Interviewer: How does a nanobody grip a site where greasy strand residues lie beside polar, charged loops? That is the problem posed by a homing endonuclease LAGLIDADG domain-containing protein from candidate division MSBL1.

The target sequence, possibly a single domain, is: MIIVYKQPNQSKSVQLSRSLHGYTDKSNYGEYSYKRKGLLDKIPYQKLMNGVFILREKDADKLIELLEKYQAQYYAGPIEKTSKTGKILTT

The starting nanobody is: QVQLQESGGGLVQAGGSLRLSCKASGITHNLDLMTWYRQAPGKERELVALIAPGDLDFTVDSVKGRFTISRDNVQNTVYLEMNNLKPEDTAVYYCNAYDSRTYRQYWGQGTQVTVSS

Designer: Every structure and binding outcome here is computed, not measured. Numbering runs sequentially along each chain, without an antibody scheme. Initially, the binder's CDR1 and CDR2 meet the target around V4, M49 and Y75, while CDR3 reaches target P78 and E80.

Interviewer: Does A to N at position 52, with F to L at position 58, cost us predicted binding?

Designer: Yes, binding is lost in the prediction, with no reliable pose. Both sit in CDR2, where A52 rests on target Y75 and F58 covers target V4, M49 and their neighbours. Either edit could be responsible, so the starting sequence remains the working design.

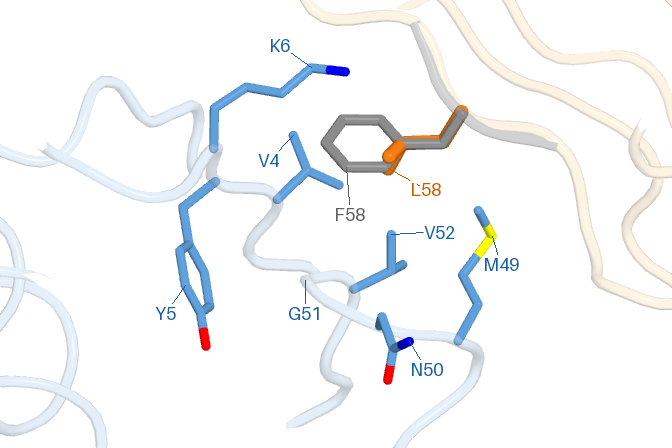
F to L at position 58, overlaid on the earlier pose near target V4, M49 and V52, with the old side chain gray, the new orange and target residues blue. These views use one predicted model apiece and draw its polar contacts as dashes; only those that persist from model to model count as bonds in the text.

Interviewer: Does the variant with Y to S at position 98 hold the target more tightly?

Designer: Seemingly not; its predicted grip stays similar. The CDR3 tyrosine lies against target P78, whereas serine only grazes P78 and Y75. The ring apparently contributes little in this pose, but we keep it.

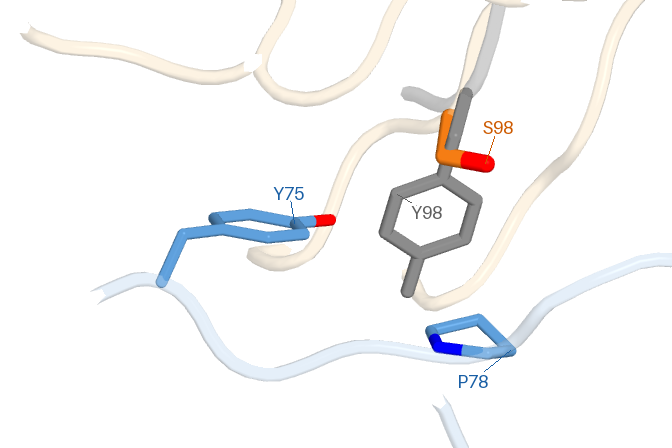
Y to S at position 98, beside target Y75 and P78.

Interviewer: What do L to E at position 56 and Q to V at position 105 do to the complex's strength?

Designer: They weaken it in the model, leaving no dependable pose. L56 in CDR2 contacts target K6, Q73 and Y74, and Q105 in CDR3 contacts target E80. Putting charge into a packed spot may be costly, but the effects are inseparable. Neither edit stays.

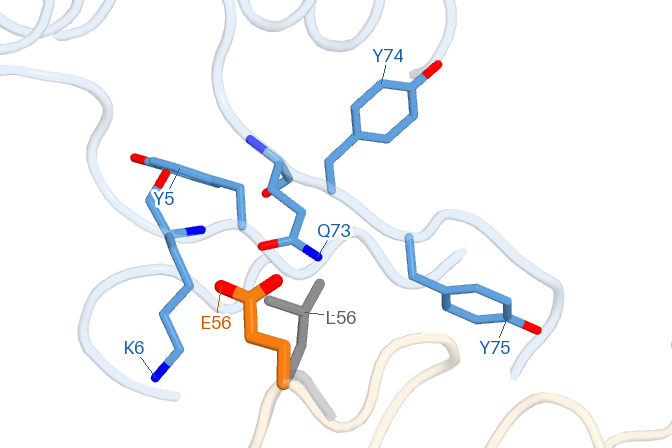
L to E at position 56, overlaid on the earlier pose near target K6, Q73 and Y74.

Interviewer: Which way does affinity move with F to S at position 58 and Y to I at position 98?

Designer: Sharply upward, by prediction. S58 gives up the ring's broad coverage, keeping target M49 and hydrogen bonding to the target's N50 backbone. I98 moves from target P78 to I79. Binder L50 gains target M49, and binder A52 and L56 gain target V4, so removing bulk may let CDR2 settle closer. The credit is shared, and this becomes the working design.

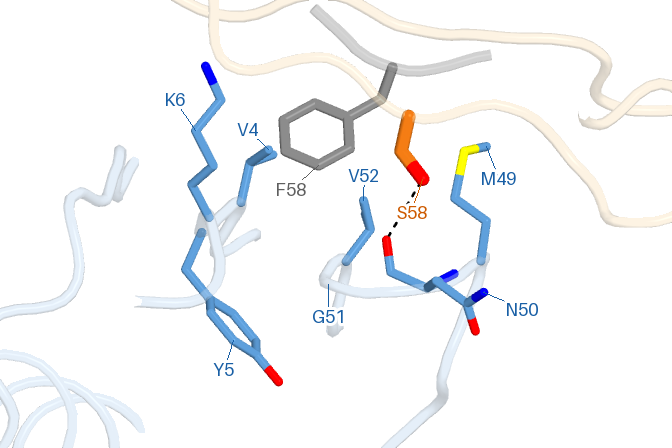
F to S at position 58, near target V4, M49 and N50.

Interviewer: How does D to F at position 55 compare with the working design?

Designer: Its predicted affinity falls far short. The CDR2 aspartate merely brushes target K6, while phenylalanine lies against target Q73, Y74 and Y75. But the pose shifts, separating binder L47, A52 and P53 from target L48, V4 and Y75, respectively. The new patch seems to disrupt established packing, so D55 stays.

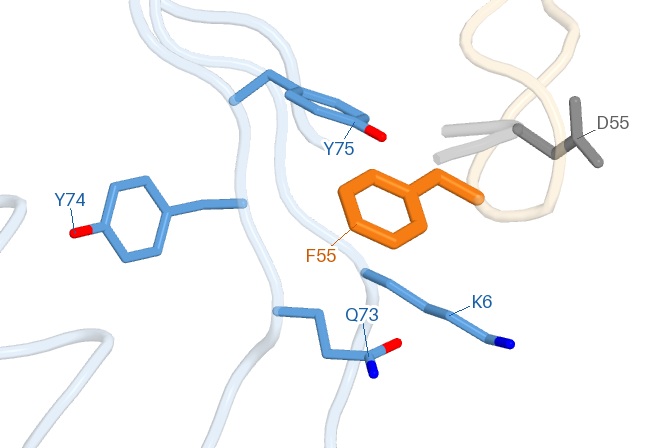
D to F at position 55, near target K6, Q73, Y74 and Y75.

Interviewer: Do D to R at position 32 and Q to E at position 105 cost us anything?

Designer: No, the pair gains predicted binding. R32 in CDR1 leans on target Y75, as aspartate did. E105 trades packing against target E80 for glancing contact with E80, T82 and S83, and the binder's R45 gains a backbone hydrogen bond to target K84. Arginine can suit an aromatic face, but these contacts don't single out a cause. Both edits join the working design.

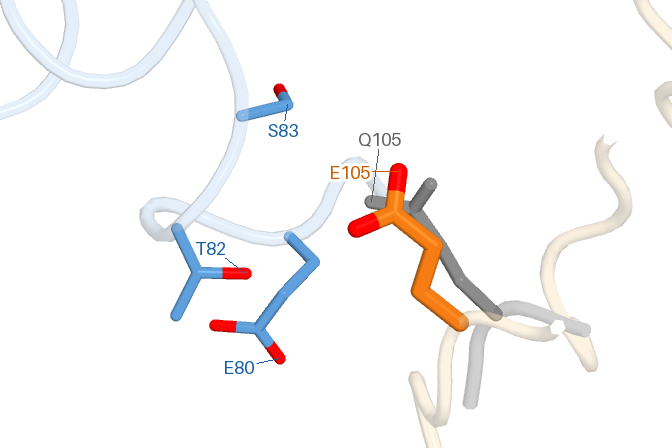
Q to E at position 105, beside target E80, T82 and S83.

Interviewer: With L to I at position 50 and T to E at position 59, is the hold tighter?

Designer: Seemingly not; the modelled grip loosens. In CDR2, I50 keeps target M49 and V52 but loses V4, while E59, like threonine, hardly reaches target M49. The binder's R45 also loses its hydrogen bond. We keep neither edit.

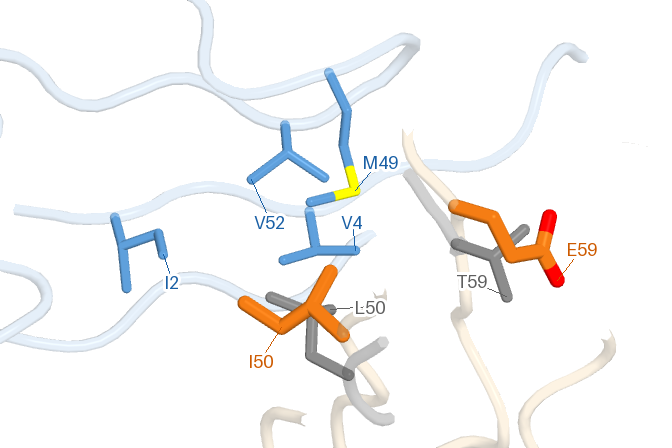
L to I at position 50 and T to E at position 59, near target V4, M49 and V52.

Interviewer: What does L to I at position 50 do alongside T to S at position 59?

Designer: Nothing notable to predicted strength. I50 again loses target V4, and S59 skims target M49. Only position 59 differs from the previous candidate, which implicates glutamate in that loss, though its faint contact doesn't show why. The working design stands.

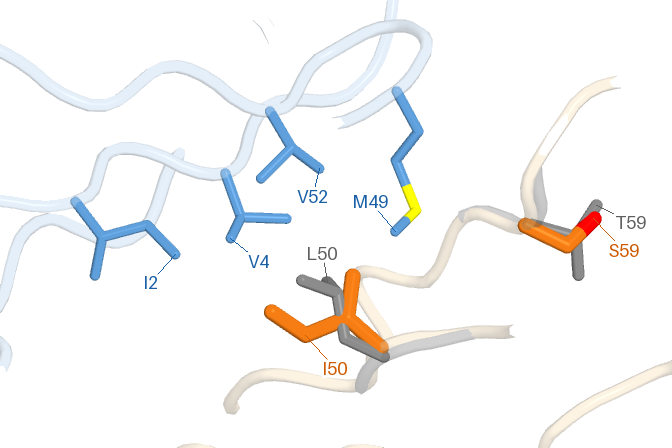
L to I at position 50 and T to S at position 59, near target V4, M49 and V52.

Interviewer: Where does affinity go with P to Y at position 53?

Designer: Nowhere; the prediction stays put. Either ring at this CDR2 position rests against target Y75, and the larger one finds no additional partner. Proline stays.

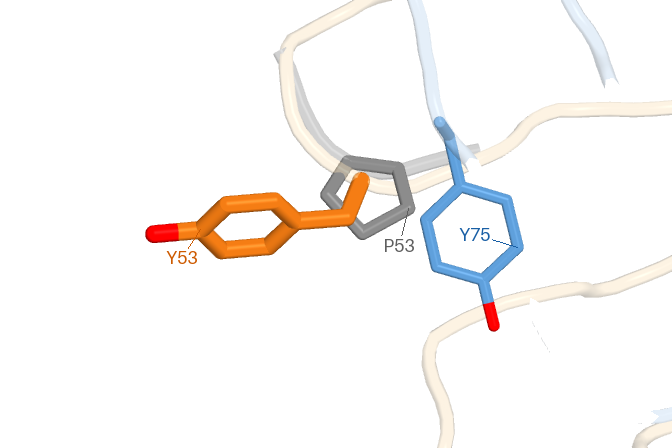
P to Y at position 53, beside target Y75.

Interviewer: How does I to Y at position 98 measure up?

Designer: It outperforms the working design in predicted affinity and replaces it. Tyrosine keeps target I79, adds T82 and hydrogen bonds to the E80 backbone, apparently suiting a loop that offers both greasy and polar partners. Binder T35 and Y37 also engage target K84 and S83, though R45 lets go. Since this restores the original residue, serine at position 58 probably drove the earlier large gain.

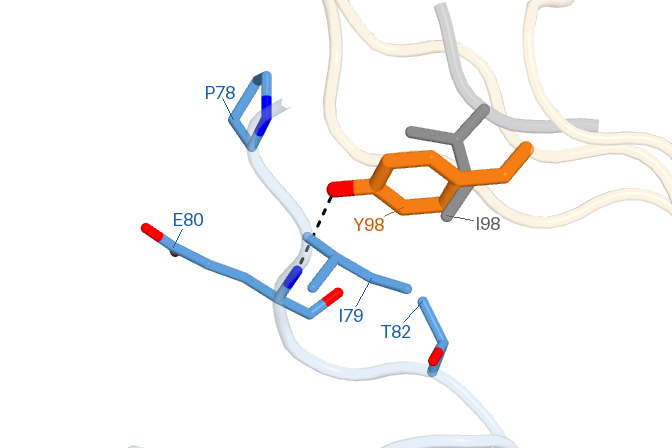
I to Y at position 98, beside target I79, E80 and T82.

Interviewer: Does A to I at position 52 cost us binding?

Designer: Yes, heavily, in the prediction, and no convincing pose emerges. A52 nestles against target V4 and Y75, probably with no room for more than its methyl group. That fits the earlier asparagine candidate too. Alanine stays.

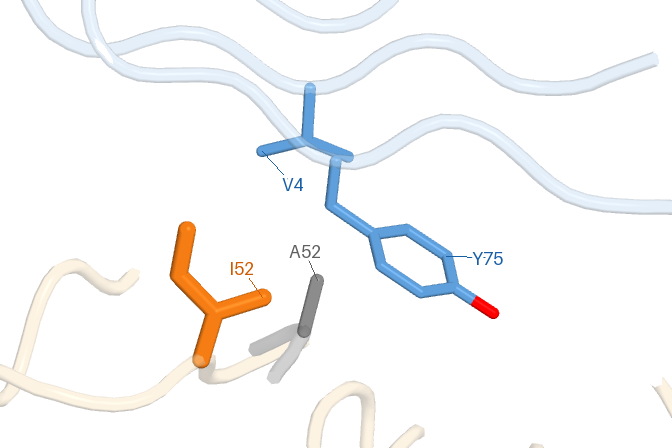
A to I at position 52, overlaid on the earlier pose near target V4 and Y75.

Interviewer: Does S to M at position 58 tighten the hold?

Designer: Seemingly not; the predicted grip slackens. Methionine spreads over target V4, K6, M49, G51 and V52, much like the original phenylalanine, and binder D57 gains a salt bridge to target K6. But the hydrogen bond to the target's N50 backbone disappears, and binder T35 and Y37 release the target loop. Broader local contact seems to spoil the overall seating, so serine stays.

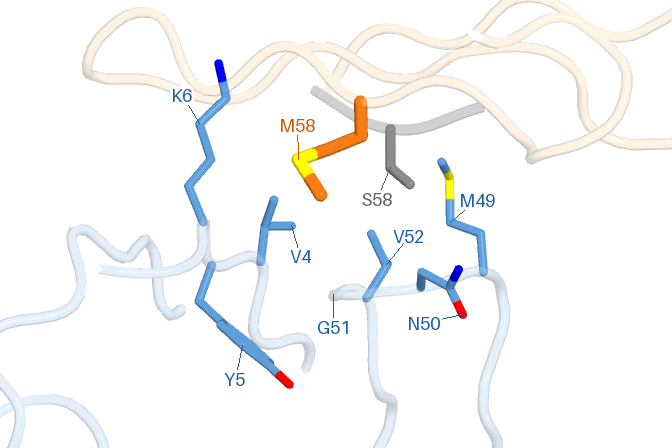
S to M at position 58, near target V4, K6, M49 and N50.

Interviewer: What do L to Q at position 33 and N to Y at position 96 do to the complex?

Designer: They greatly weaken it, as modelled. Q33 in CDR1 exchanges packing on target I2 and Y75 for hydrogen bonds to Y75 and the P78 backbone. Y96 in CDR3 lies against target E80, abandoning asparagine's hydrogen bond to target K84. Binder T35 and L50 lose that lysine too. Either edit may contribute, and both are dropped.

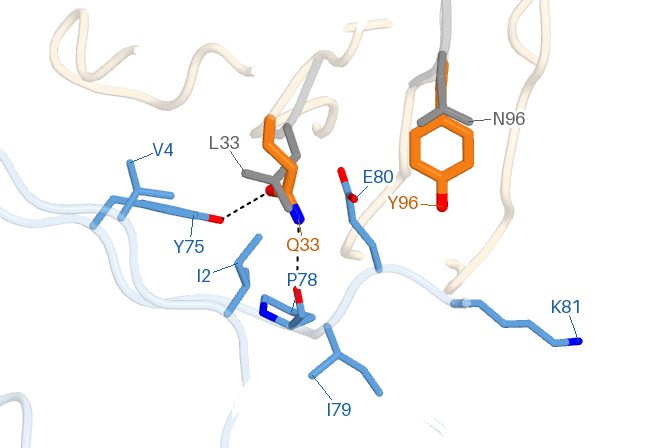
L to Q at position 33 and N to Y at position 96, near target I2, Y75, P78 and E80.

Interviewer: Which direction does affinity take with P to V at position 53 and E to K at position 105?

Designer: Downward, in the prediction. V53 still meets target Y75. In this working design, E105 hydrogen bonds to target S83 and forms a salt bridge with K84, whereas K105 only grazes target E80. Charge reversal is the likelier cause, though it isn't isolated. Neither edit is kept.

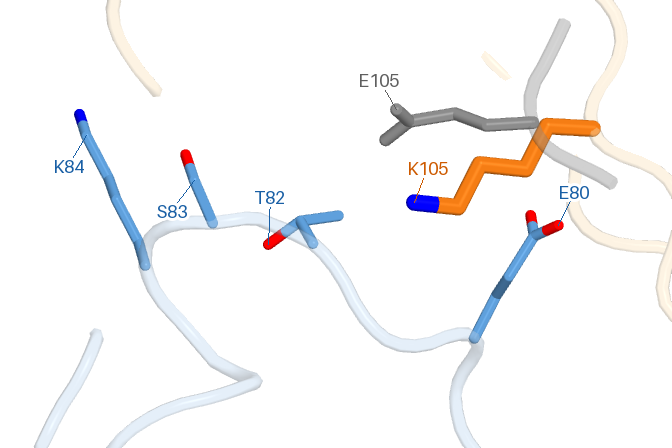
E to K at position 105, near target E80, S83 and K84.

Interviewer: How does S to T at position 58, with N to Y at position 96, compare?

Designer: It falls well below the working design in predicted affinity. T58 preserves serine's contacts, but Y96 again forfeits the hydrogen bond to target K84, and binder T35 and Y37 detach. Two large losses sharing Y96 cast suspicion on that ring. We discard both edits.

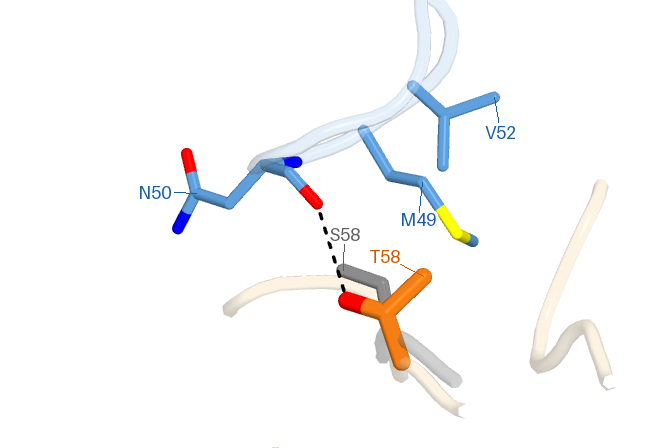
S to T at position 58, beside target M49 and N50.

Interviewer: Is there a cost to T to V at position 35 with Y to W at position 98?

Designer: Yes, predicted binding drops. V35 in CDR1 lacks threonine's hydroxyl and its steady contact with target K84. W98 touches target I79, E80 and S83 but loses the backbone hydrogen bond. Each edit removes a hydroxyl beside a polar loop, so either could matter. Neither carries forward.

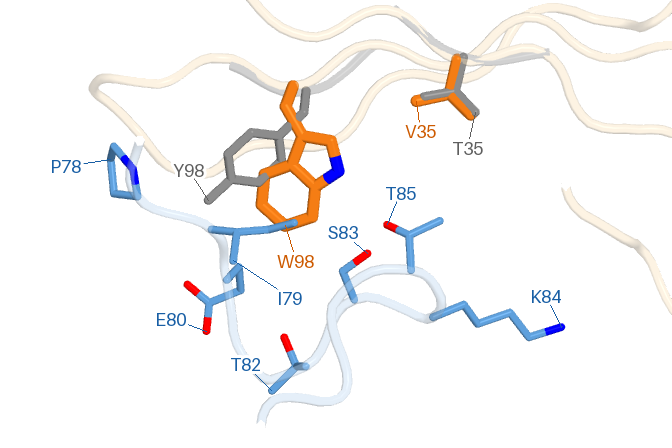
Y to W at position 98 and T to V at position 35, near target I79, E80, S83 and K84.

Interviewer: Do T to D at position 35 and Y to Q at position 98 give a firmer hold?

Designer: Seemingly not; the computed grip is much the same. D35 forms a salt bridge with target K84 while binder E105 loses its own, suggesting a simple exchange. Q98 retains target T82 and the E80 backbone bond, and binder Y103 takes over target I79. The working design is unchanged.

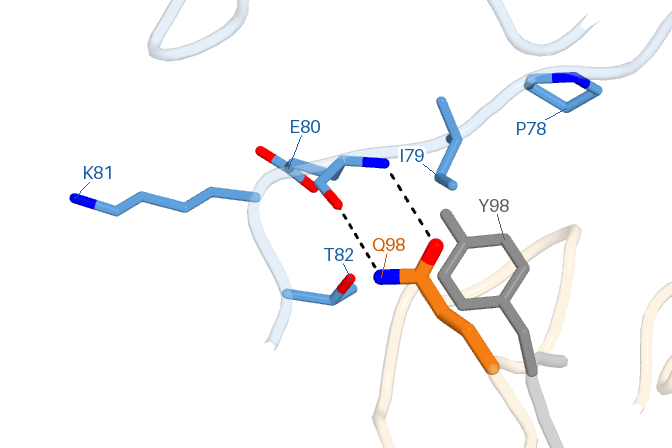
Y to Q at position 98, near target I79, E80 and T82.

Interviewer: What do L to W at position 33 and T to Q at position 35 do to binding strength?

Designer: They weaken it severely in the prediction, with no trustworthy pose. L33 fits against target I2 and Y75, and T35 against target K84. Both replacements are larger, so crowding is plausible. We take neither.

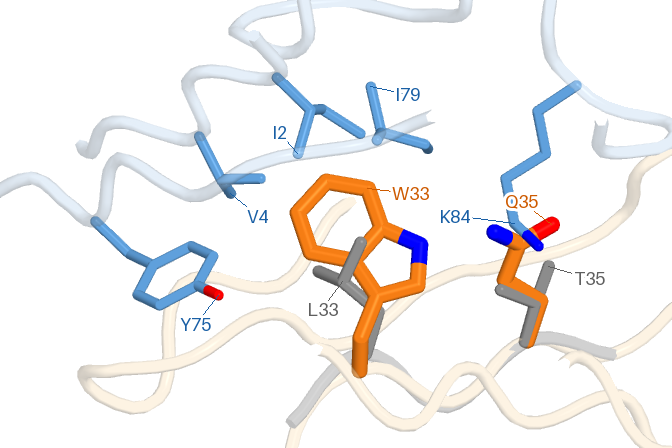
L to W at position 33 and T to Q at position 35, overlaid on the earlier pose near target I2, Y75 and K84.

Interviewer: Which design comes out best?

Designer: The one carrying D to R at position 32, F to S at position 58 and Q to E at position 105. Its modelled interface is confident, and its predicted binding is far better than the start's.

Its sequence is: QVQLQESGGGLVQAGGSLRLSCKASGITHNLRLMTWYRQAPGKERELVALIAPGDLDSTVDSVKGRFTISRDNVQNTVYLEMNNLKPEDTAVYYCNAYDSRTYREYWGQGTQVTVSS

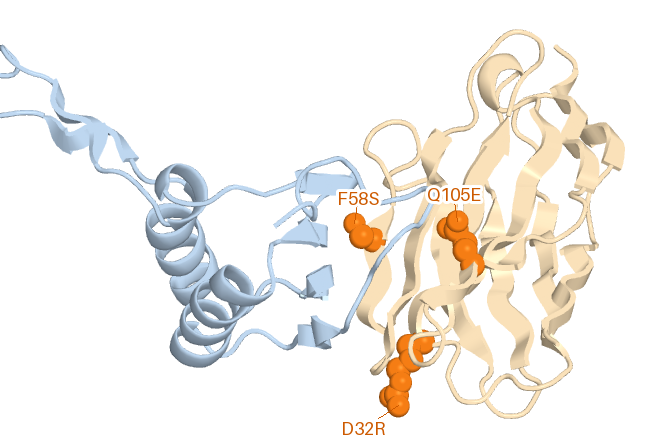
The final complex, with the target pale blue, the binder pale orange and side chains differing from the start as orange spheres.

Interviewer: So what does this target want from a binder?

Designer: The predictions favor compact hydrophobic packing on its strands. Binder L33, L47, L50, A52, P53 and L56 cover the surface around target V4, M49 and Y75, with R32 also against Y75. Position 52 should stay tiny, and position 58 small and able to hydrogen bond to the target's N50 backbone.

At the target's E80 to K84 loop, they favor polar partners: binder T35, Y37, N96 and an acidic E105, with tyrosine at position 98 both packing and hydrogen bonding. They argue against bulk at binder positions 52, 55 and 58 and, less certainly because those edits came in pairs, against a ring at 96, glutamate at 59 or lysine at 105.